# Changing a nanobody's interface with bacterial ferredoxin

The target is a bacterial ferredoxin: MKEIPPPLPESISVAQQRMVEQLGVRHIRRHVLLCCDQTKPKCCDKQRSLIAWEYLKNRLEDLGLTGQGGVYRTKANCLRVCLGGPIAVVYPEGAWYAACDPPVLERIIQQHLIGGRVVSEHLIHLHPLPDQTAGRQGA

The starting nanobody, numbered sequentially along its chain, is: EVKLVESGGGLVQPGGSLRLSCAASGSLSDFLVAGWYRQTPGKQRDLVADISSKGSTYYGDSVKGRFTISRDNTKNTVYLQMNSLKPEDTAVYYCYGVRPYLRQYWGQGTQVTVSS

Here is the predicted structure of the unmutated complex.
């Protein structure tokens, strides 16, 4: 079969555009992804990861940071760093965090997601996405 | 144009109290989070405390139990009540606010000095 699947109906495309607008996708400043609800709970047990996810979700809402606030959150089944979880990554800074239980998540929310400064205590690795600078620069 | 202006800093003896005020020239209700950072020479700014528009608070470990943050949207002001002050609290205190899309606003700072 060489054919591309037919496009979605226009009514669905319009609904998707409204969702993008309501979610504030074009205004995202920071995006946190948390390894949780895992099919195979290698980084930590599933219950612990779901506690972390519920904390993150509820706390961002309490602070008004989602939607027009500029913080986007995604649960990820696996982030491939399958040790020392819950594992989180925050973009665009490319900051990878270990042991993201609620106290660590609160520190990340306050210092990194709101304040823009990476939290060093639980940092696994830092690799900013390169489109923030022209030409070559070290990490 | 939104401006944040601090007041209430000064010199105080250890164990004393100060109350910092941060007046917003626009509507404080437009800030998702407002609060205070502090900075000593040669160091990065440290988060002291903040408060969300819904009243949710955060305190840094070194000030928890001693400092209290509040906001008054009718007066467009954020307050930091600082009790049991220590020499380690000596710093320039900056009012700070975050609006939608994580847009940051900073005051010019007010000096707090705790010494005998």
């Amino acid at each position: 079969m060489k054919e591309i699947p037919p496009p979605l109906p226009e009514s669905i495309s319009v609904a998707q555009q409204r969702m993008v607008e309501q979610l504030g996708v074009r205004h995202i400043r920071r995006h946190v992804l948390l390894c949780c609800d895992q099919t195979k709970p290698k980084c930590c047990d599933k219950q612990r990861s779901l506690i972390a996810w519920e904390y993150l979700k509820n706390r961002l809402e309490d602070l008004g940071l989602t939607g027009q606030g500029g913080v986007y959150r995604t649960k990820a089944n696996c982030l491939r760093v399958c040790l020392g979880g819950p594992i989180a990554v925050v973009y665009p800074e490319g900051a990878w965090y270990a042991a993201c239980d609620p106290p660590v998540l609160e520190r990340i929310i306050q210092q990194h997601l709101i304040g823009g400064r990476v939290v060093s205590e639980h940092l696994i690795h830092l690799h900013p996405l390169p489109d923030q600078t022209a030409g070559r620069q070290g990490a | 144009e939104v401006k944040l202006v601090e007041s209430g800093g000064g010199l105080v003896q250890p164990g004393g109290s100060l109350r910092l005020s941060c007046a917003a020239s626009g509507s404080l209700s437009d800030f998702l989070v407002a609060g205070w950072y502090r900075q000593t020479p040669g160091k990065q700014r440290d988060l002291v405390a903040d408060i969300s528009s819904k009243g949710s608070t955060y305190y840094g470990d070194s000030v928890k139990g001693r400092f209290t943050i509040s906001r008054d949207n009718t007066k467009n002001t954020v307050y930091l009540q600082m009790n049991s002050l220590k020499p380690e609290d000596t710093a320039v205190y900056y009012c700070y606010g975050v609006r939608p899309y994580l847009r940051q606003y900073w005051g010019q700072g007010t000096q707090v000095t705790v010494s005998s």

All structures and shifts in binding described here are computed predictions, untested by experiment.

## Round 1

The starting design, as the first parent, receives valine in place of Tyr96 and asparagine in place of Tyr101, both in CDR3. Tyr96 only grazes target Ile114. Tyr101 rests against target His27 and Gln68, hydrogen-bonds to Gln68, and pairs its backbone with those of Gln68 and Gly69.

Predicted binding is much weaker, so the parent stays. The variant cannot be placed reliably on the target. Losing the well-connected Tyr101 is a plausible cause, though either change could be responsible.

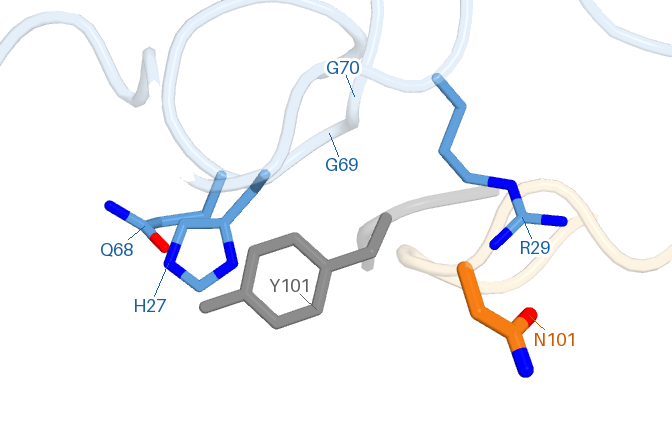
Asparagine (orange) in place of Tyr101 (gray), with target His27, Arg29, Gln68 and Gly69 in blue. In every panel, a dashed line is a polar contact in that particular model; the discussion ignores those that don't recur across predictions.

## Round 2

CDR2 takes isoleucine in place of Lys54 and leucine in place of Tyr58. Lys54 forms a salt bridge with target Glu61, hydrogen-bonds to its backbone and touches Asp62. Tyr58 lies against target Glu106 and Gln110.

The pair comes out far behind in the prediction and is dropped. No dependable binding arrangement emerges. Isoleucine cannot form the salt bridge and leucine lacks tyrosine's broad ring, so both may contribute.

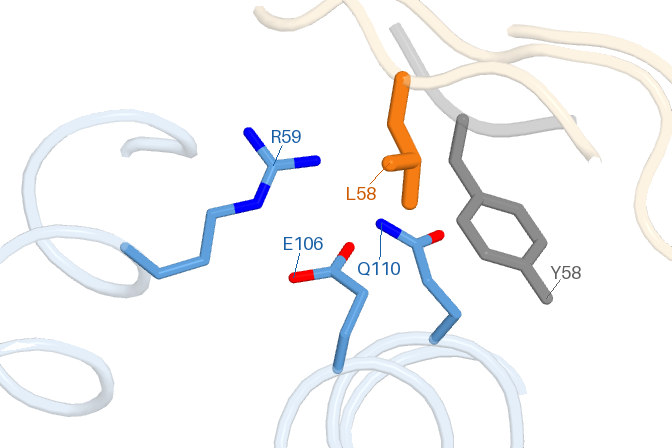
Leucine in place of Tyr58, near target Arg59, Glu106 and Gln110.

## Round 3

This round puts tyrosine in place of Lys54 and methionine in place of Gln104. The lysine pairs with target Glu61, while the CDR3 glutamine hydrogen-bonds to the backbone of target Ile114.

Predicted binding is sharply reduced, and the parent is kept. The new contacts are uncertain, but giving up both a positive charge and a hydrogen-bonding amide may loosen two separate attachments.

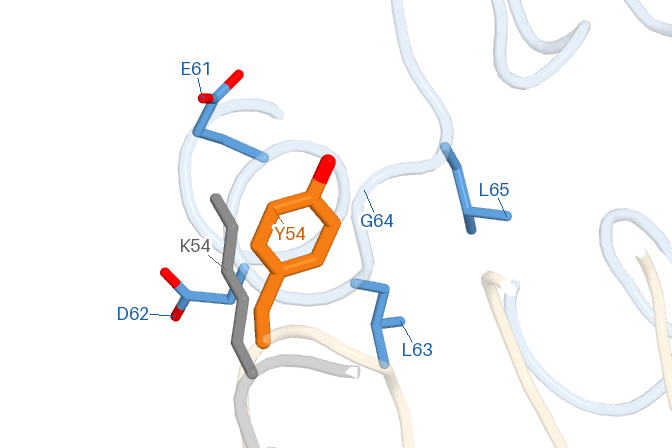
Tyrosine in place of Lys54, laid onto the parent's pose beside target Glu61, Asp62 and Leu63.

## Round 4

The changes, both in CDR2, are asparagine in place of Ser56 and histidine in place of Tyr58. Ser56 brushes target Arg59 and Asp62, and Tyr58 leans on the target helix carrying Glu106 and Gln110.

The prediction puts this variant far behind the parent, and it is set aside. Its position on the target is unresolved. The smaller, more polar histidine may cover the helix less well, although the asparagine could also matter.

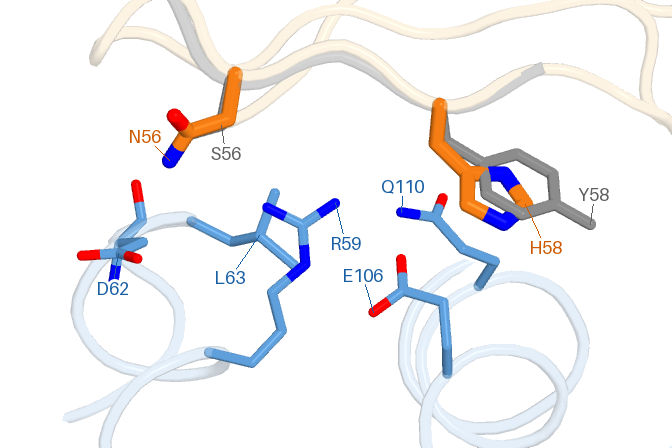
Histidine in place of Tyr58 and asparagine in place of Ser56, overlaid on the parent's pose with target Arg59, Asp62, Glu106 and Gln110.

## Round 5

Next come phenylalanine in place of Tyr58 and alanine in place of Val98. Tyr58 contacts target Glu106 and Gln110, whereas Val98, in CDR3, hardly reaches target Ile114.

Predicted binding is greatly reduced, and neither change is kept. There is no trustworthy model of the complex to explain why. Phenylalanine lacks only the hydroxyl, so either that group or the bulk of Val98 may matter more than the contacts suggest.

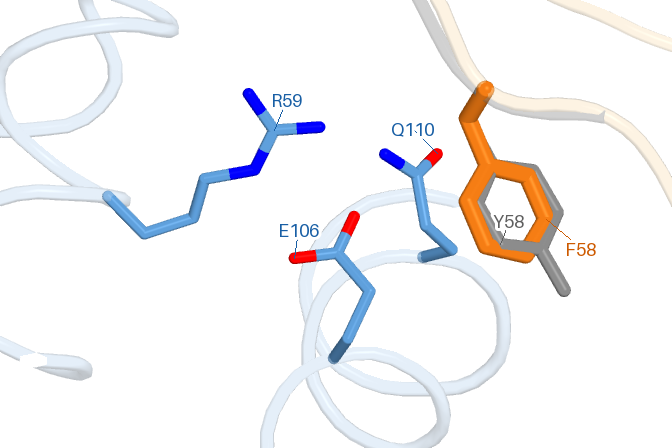
Phenylalanine in place of Tyr58, laid onto the parent's pose near target Arg59, Glu106 and Gln110.

## Round 6

Asparagine in place of Ser56 now accompanies leucine in place of Tyr101. The serine skims target Arg59 and Asp62, while the tyrosine engages target His27, Gln68 and Gly69.

Predicted binding is weaker, and the parent stands. The variant has no reliable placement. Leucine's side chain cannot hydrogen-bond, which may suit this polar patch poorly, but its effect is not separated from the asparagine's.

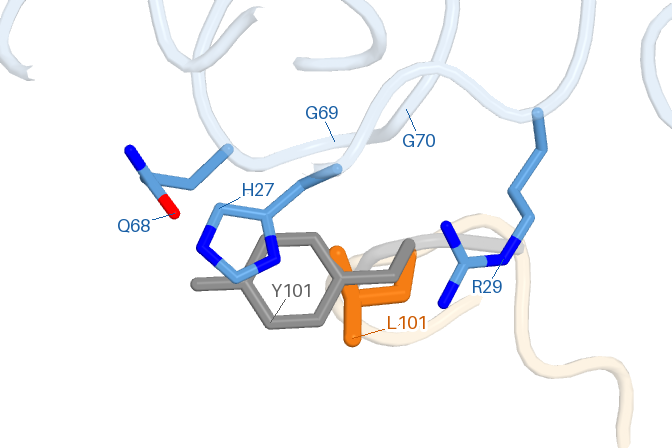
Leucine in place of Tyr101, facing target His27, Arg29, Gln68 and Gly69.

## Round 7

The nanobody gets asparagine in place of Asp50 in CDR2 and alanine in place of Pro100 in CDR3. Both old residues make only faint contact, Asp50 with target Gln110 and Pro100 with target Gln68 and Gly69.

Predicted binding is much stronger, and this design becomes the parent. Asn50 hydrogen-bonds to target Gln110, while Ala100 keeps the proline's light contacts. Elsewhere, binder Gln44 settles against target Arg117 and binder Tyr101 against target Arg29, though binder Leu102 loses its packing with target Gly69.

Unlike aspartate, asparagine is neutral and its side chain can donate a hydrogen bond, which may suit Gln110. Alanine may also let CDR3 relax, so neither change can take sole credit.

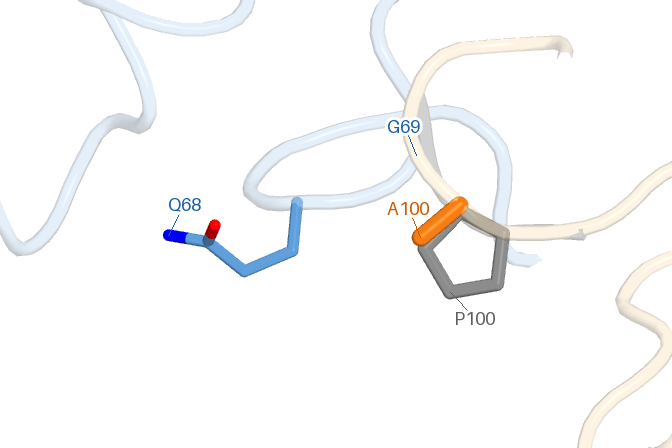
Alanine in place of Pro100, beside target Gln68 and Gly69.

## Round 8

This variant carries threonine in place of Asn50 and tyrosine in place of Leu102. Asn50 bonds to target Gln110. Leu102, in CDR3, nestles among target Arg29, Gly70 and Val71 and shares a backbone hydrogen bond with Gly69.

It comes out far behind in the prediction and is discarded. No clear binding mode is found. Threonine may be too short to reach Gln110, and tyrosine may be too large for the leucine's niche.

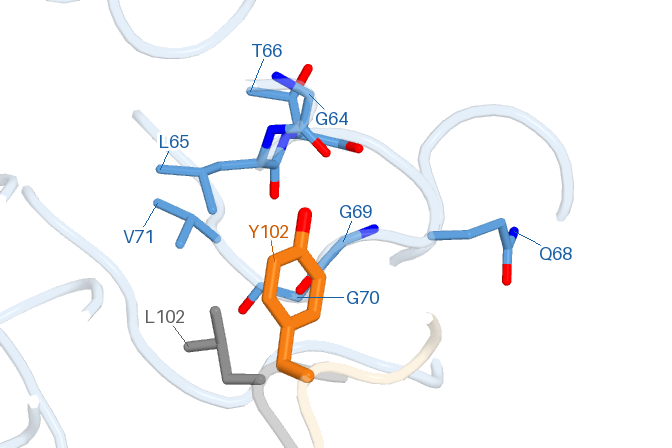
Tyrosine in place of Leu102, superimposed on the parent's pose near target Gly69, Gly70 and Val71.

## Round 9

The changes are alanine in place of Val33 in CDR1 and glycine in place of Arg99 in CDR3. Val33 sits against target Leu63, and Arg99 has no lasting contact with the target.

Predicted binding is far weaker, so the parent remains. Neither new residue holds a contact. Binder Tyr101 and Leu102 lose their backbone bonds to target Gly69, and Leu102 leaves target Gly70. In exchange, binder Val98 meets target Ile114 and binder Gln104 bonds to the backbone of target Gly115. Lost hydrophobic contact and a floppier CDR3 are both plausible causes.

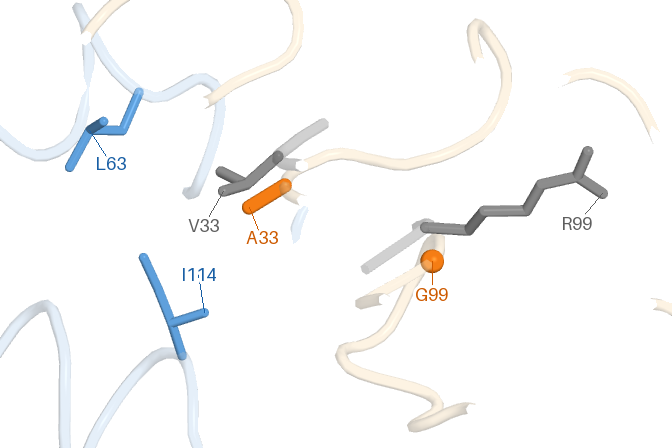
Alanine in place of Val33 and glycine in place of Arg99, with target Leu63 and Ile114.

## Round 10

A single CDR1 change puts phenylalanine in place of Leu32, which lies against target Gly69.

Predicted binding is reduced, and the leucine stays. Phe32 touches target Gln68 as well as Gly69, so the contacts alone do not explain the loss. A rigid, bulky ring may fit awkwardly beside this target loop.

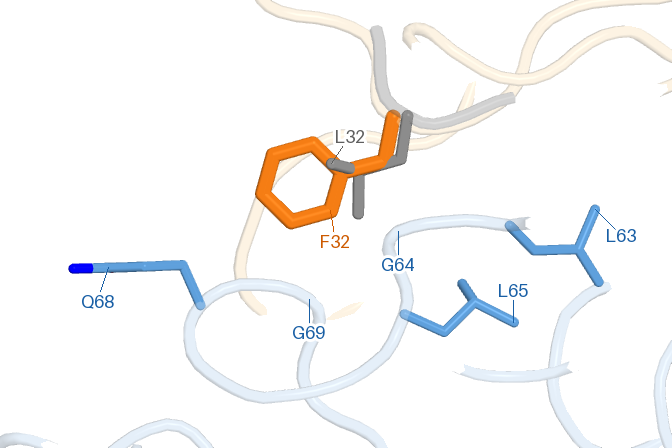
Phenylalanine in place of Leu32, near target Gly64, Gln68 and Gly69.

## Round 11

Here the parent takes leucine in place of Ser56 and tryptophan in place of Leu102. Ser56 rests on target Asp62, and Leu102 fits against target Arg29, Gly70 and Val71 while bonding to the Gly69 backbone.

The prediction leaves the pair far behind, and it is not carried forward. The complex cannot be modelled with confidence. As in round 8, a large aromatic at binder position 102 may crowd the site, though both rounds include a second change.

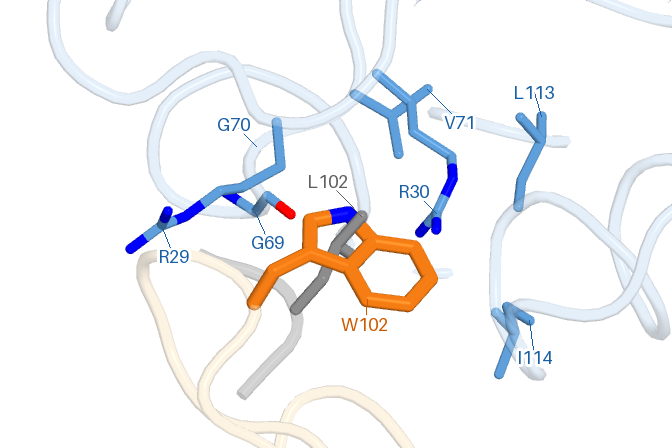
Tryptophan in place of Leu102, among target Arg29, Arg30, Gly69, Gly70 and Val71.

## Round 12

The only change is glutamate in place of Tyr101. The tyrosine lies against target His27, Arg29 and Gln68, hydrogen-bonds to Gln68, and makes backbone bonds with Gln68 and Gly69.

Predicted binding is improved, making this the new parent. Glu101 keeps both backbone bonds and the packing with target His27 and Arg29. It gives up the other Gln68 contacts but adds a hydrogen bond to His27 and a salt bridge with Arg29. A negative charge probably complements this basic patch better than a ring does.

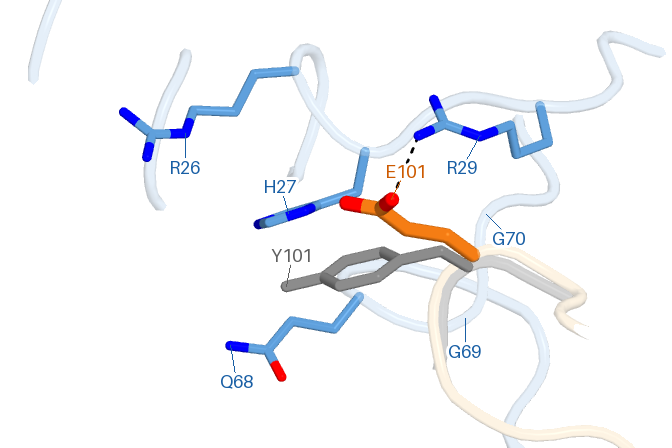
Glutamate in place of Tyr101, with target His27, Arg29, Gln68 and Gly69.

## Round 13

CDR1 receives threonine in place of Leu32 and isoleucine in place of Val33. Leu32 contacts target Gly69, and in this parent Val33 only skims target Leu63, Leu65 and Ile114.

The variant comes out ahead in the prediction and takes over as parent. Ile33 presses against target Leu63 and Ile114, while Thr32 just brushes Leu63 and Gly64. Isoleucine's extra carbon plausibly fills a hydrophobic gap, although the smaller threonine may help too.

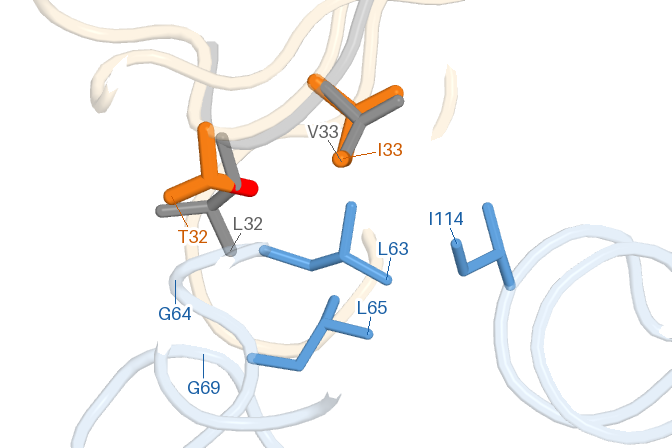
Isoleucine in place of Val33 and threonine in place of Leu32, near target Leu63, Gly64, Gly69 and Ile114.

## Round 14

This round brings methionine in place of Ile33 and aspartate in place of Glu101. Ile33 spans target Leu63 and Ile114. Glu101 holds target His27 and Arg29 and the backbones of Gln68 and Gly69.

Predicted binding is much reduced, and the parent is retained. Met33 keeps the isoleucine's partners, but Asp101 has only a glancing contact with target Arg29. Binder Gln44, Ala100 and Leu102 lose packing with target Arg117, Gln68 and Arg30 respectively, while binder Lys54 gains contact with target Gly64. Aspartate seems to have the charge without the reach, though methionine may share the blame.

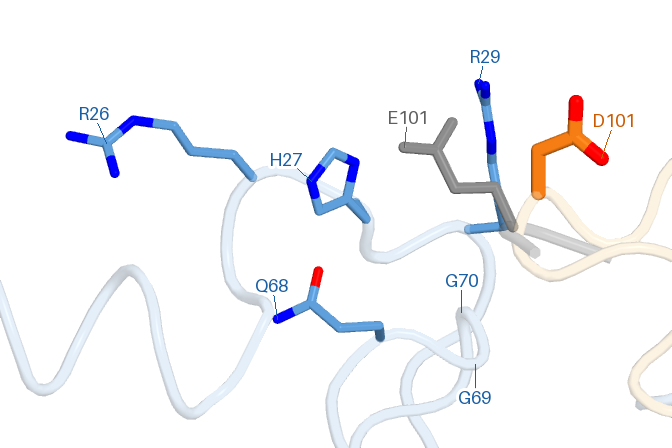
Aspartate in place of Glu101, near target His27, Arg29, Gln68 and Gly69.

## Round 15

Leucine in place of Ser56 now appears alone. The serine touches target Asp62 and hydrogen-bonds to its backbone.

Predicted binding is essentially unchanged, so the parent stays. Leu56 lies against target Asp62 and Leu63 but lacks the hydrogen bond. The binder also loses Ser52's bond to the target Asp62 backbone, Lys54's salt bridge with target Glu61, and Leu47's contact with target Gln110. The added packing appears roughly to offset these losses.

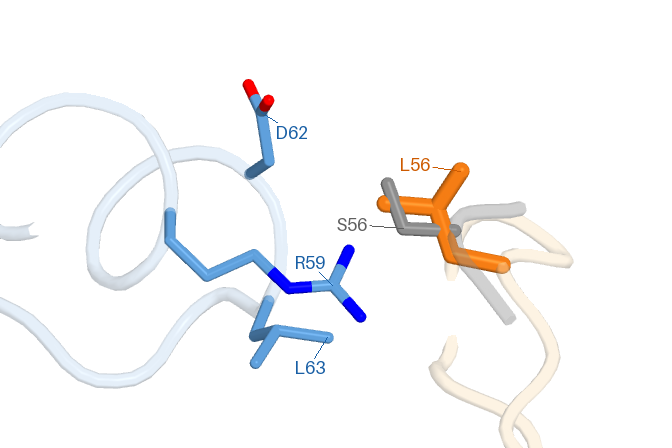
Leucine in place of Ser56, beside target Arg59, Asp62 and Leu63.

## Round 16

CDR2 takes glycine in place of Ser56 and histidine in place of Tyr58. Ser56 bonds to the backbone of target Asp62, and Tyr58 covers target Glu106 and Gln110.

Predicted binding is far weaker, and both changes are dropped. His58 keeps the tyrosine's partners and adds a hydrogen bond to Glu106, while Gly56 scarcely meets target Arg59, Asp62 and Leu63. Binder Lys54 loses contact with target Asp62, and binder Glu101 loses its backbone bond to target Gly69. Glycine may loosen CDR2, or the smaller ring may shift how the nanobody sits.

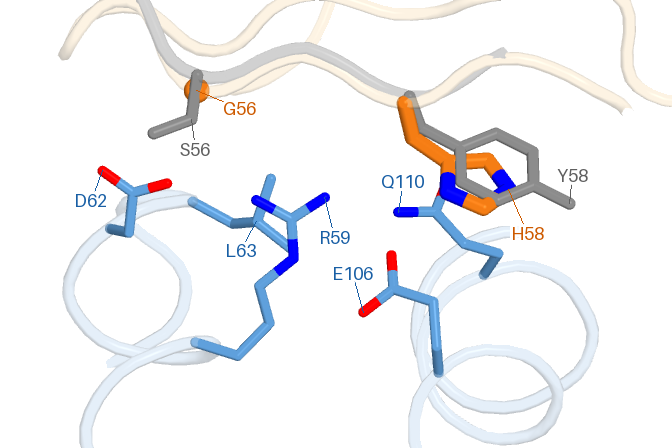
Histidine in place of Tyr58 and glycine in place of Ser56, with target Arg59, Asp62, Glu106 and Gln110.

## The resulting design

The best design is the parent from round 13, which carries Thr32, Ile33, Asn50, Ala100 and Glu101. Its predicted binding is much stronger than the starting nanobody's, and its interface is modelled with confidence.

Its sequence is: EVKLVESGGGLVQPGGSLRLSCAASGSLSDFTIAGWYRQTPGKQRDLVANISSKGSTYYGDSVKGRFTISRDNTKNTVYLQMNSLKPEDTAVYYCYGVRAELRQYWGQGTQVTVSS

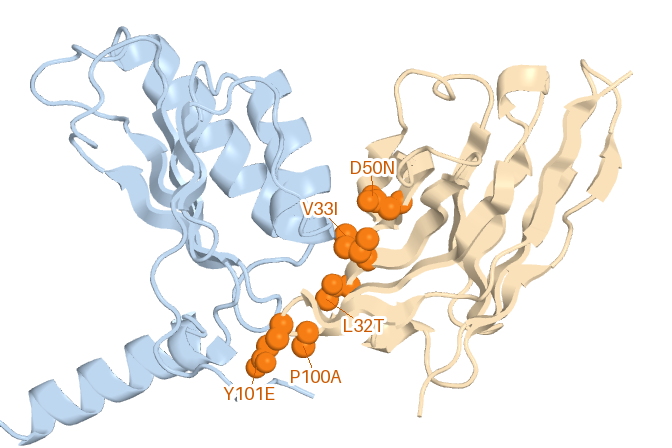
The whole final complex, with the target pale blue, the nanobody pale orange and the side chains that differ from the start as orange spheres.

## What this target wants from a binder

In CDR3, the predictions favor glutamate at position 101, acidic and long enough to reach target His27 and Arg29. This is the only gain traced to a single change. Beside it, leucine at 102 fits against target Arg29, Arg30 and Val71, and both positions form backbone bonds with the target's Gln68–Gly69 loop.

In CDR1, they favor a branched hydrophobic residue at 33, with isoleucine spanning target Leu63 and Ile114, alongside threonine at 32. In CDR2, they favor asparagine at 50 for target Gln110, lysine at 54 for target Glu61, and tyrosine at 58 over target Glu106 and Gln110. Position 56 accepts serine or leucine. Hydrogen bonds from binder Gln44 and Arg45 to target Arg117, and from binder Gln104 to the target Ile114 backbone, add support.

The predictions disfavor phenylalanine at 32. Judging only from paired changes, they also argue against large aromatics at 102, shorter side chains at 101, alanine at 33, glycine at 56 or 99, and replacing Lys54 or Tyr58.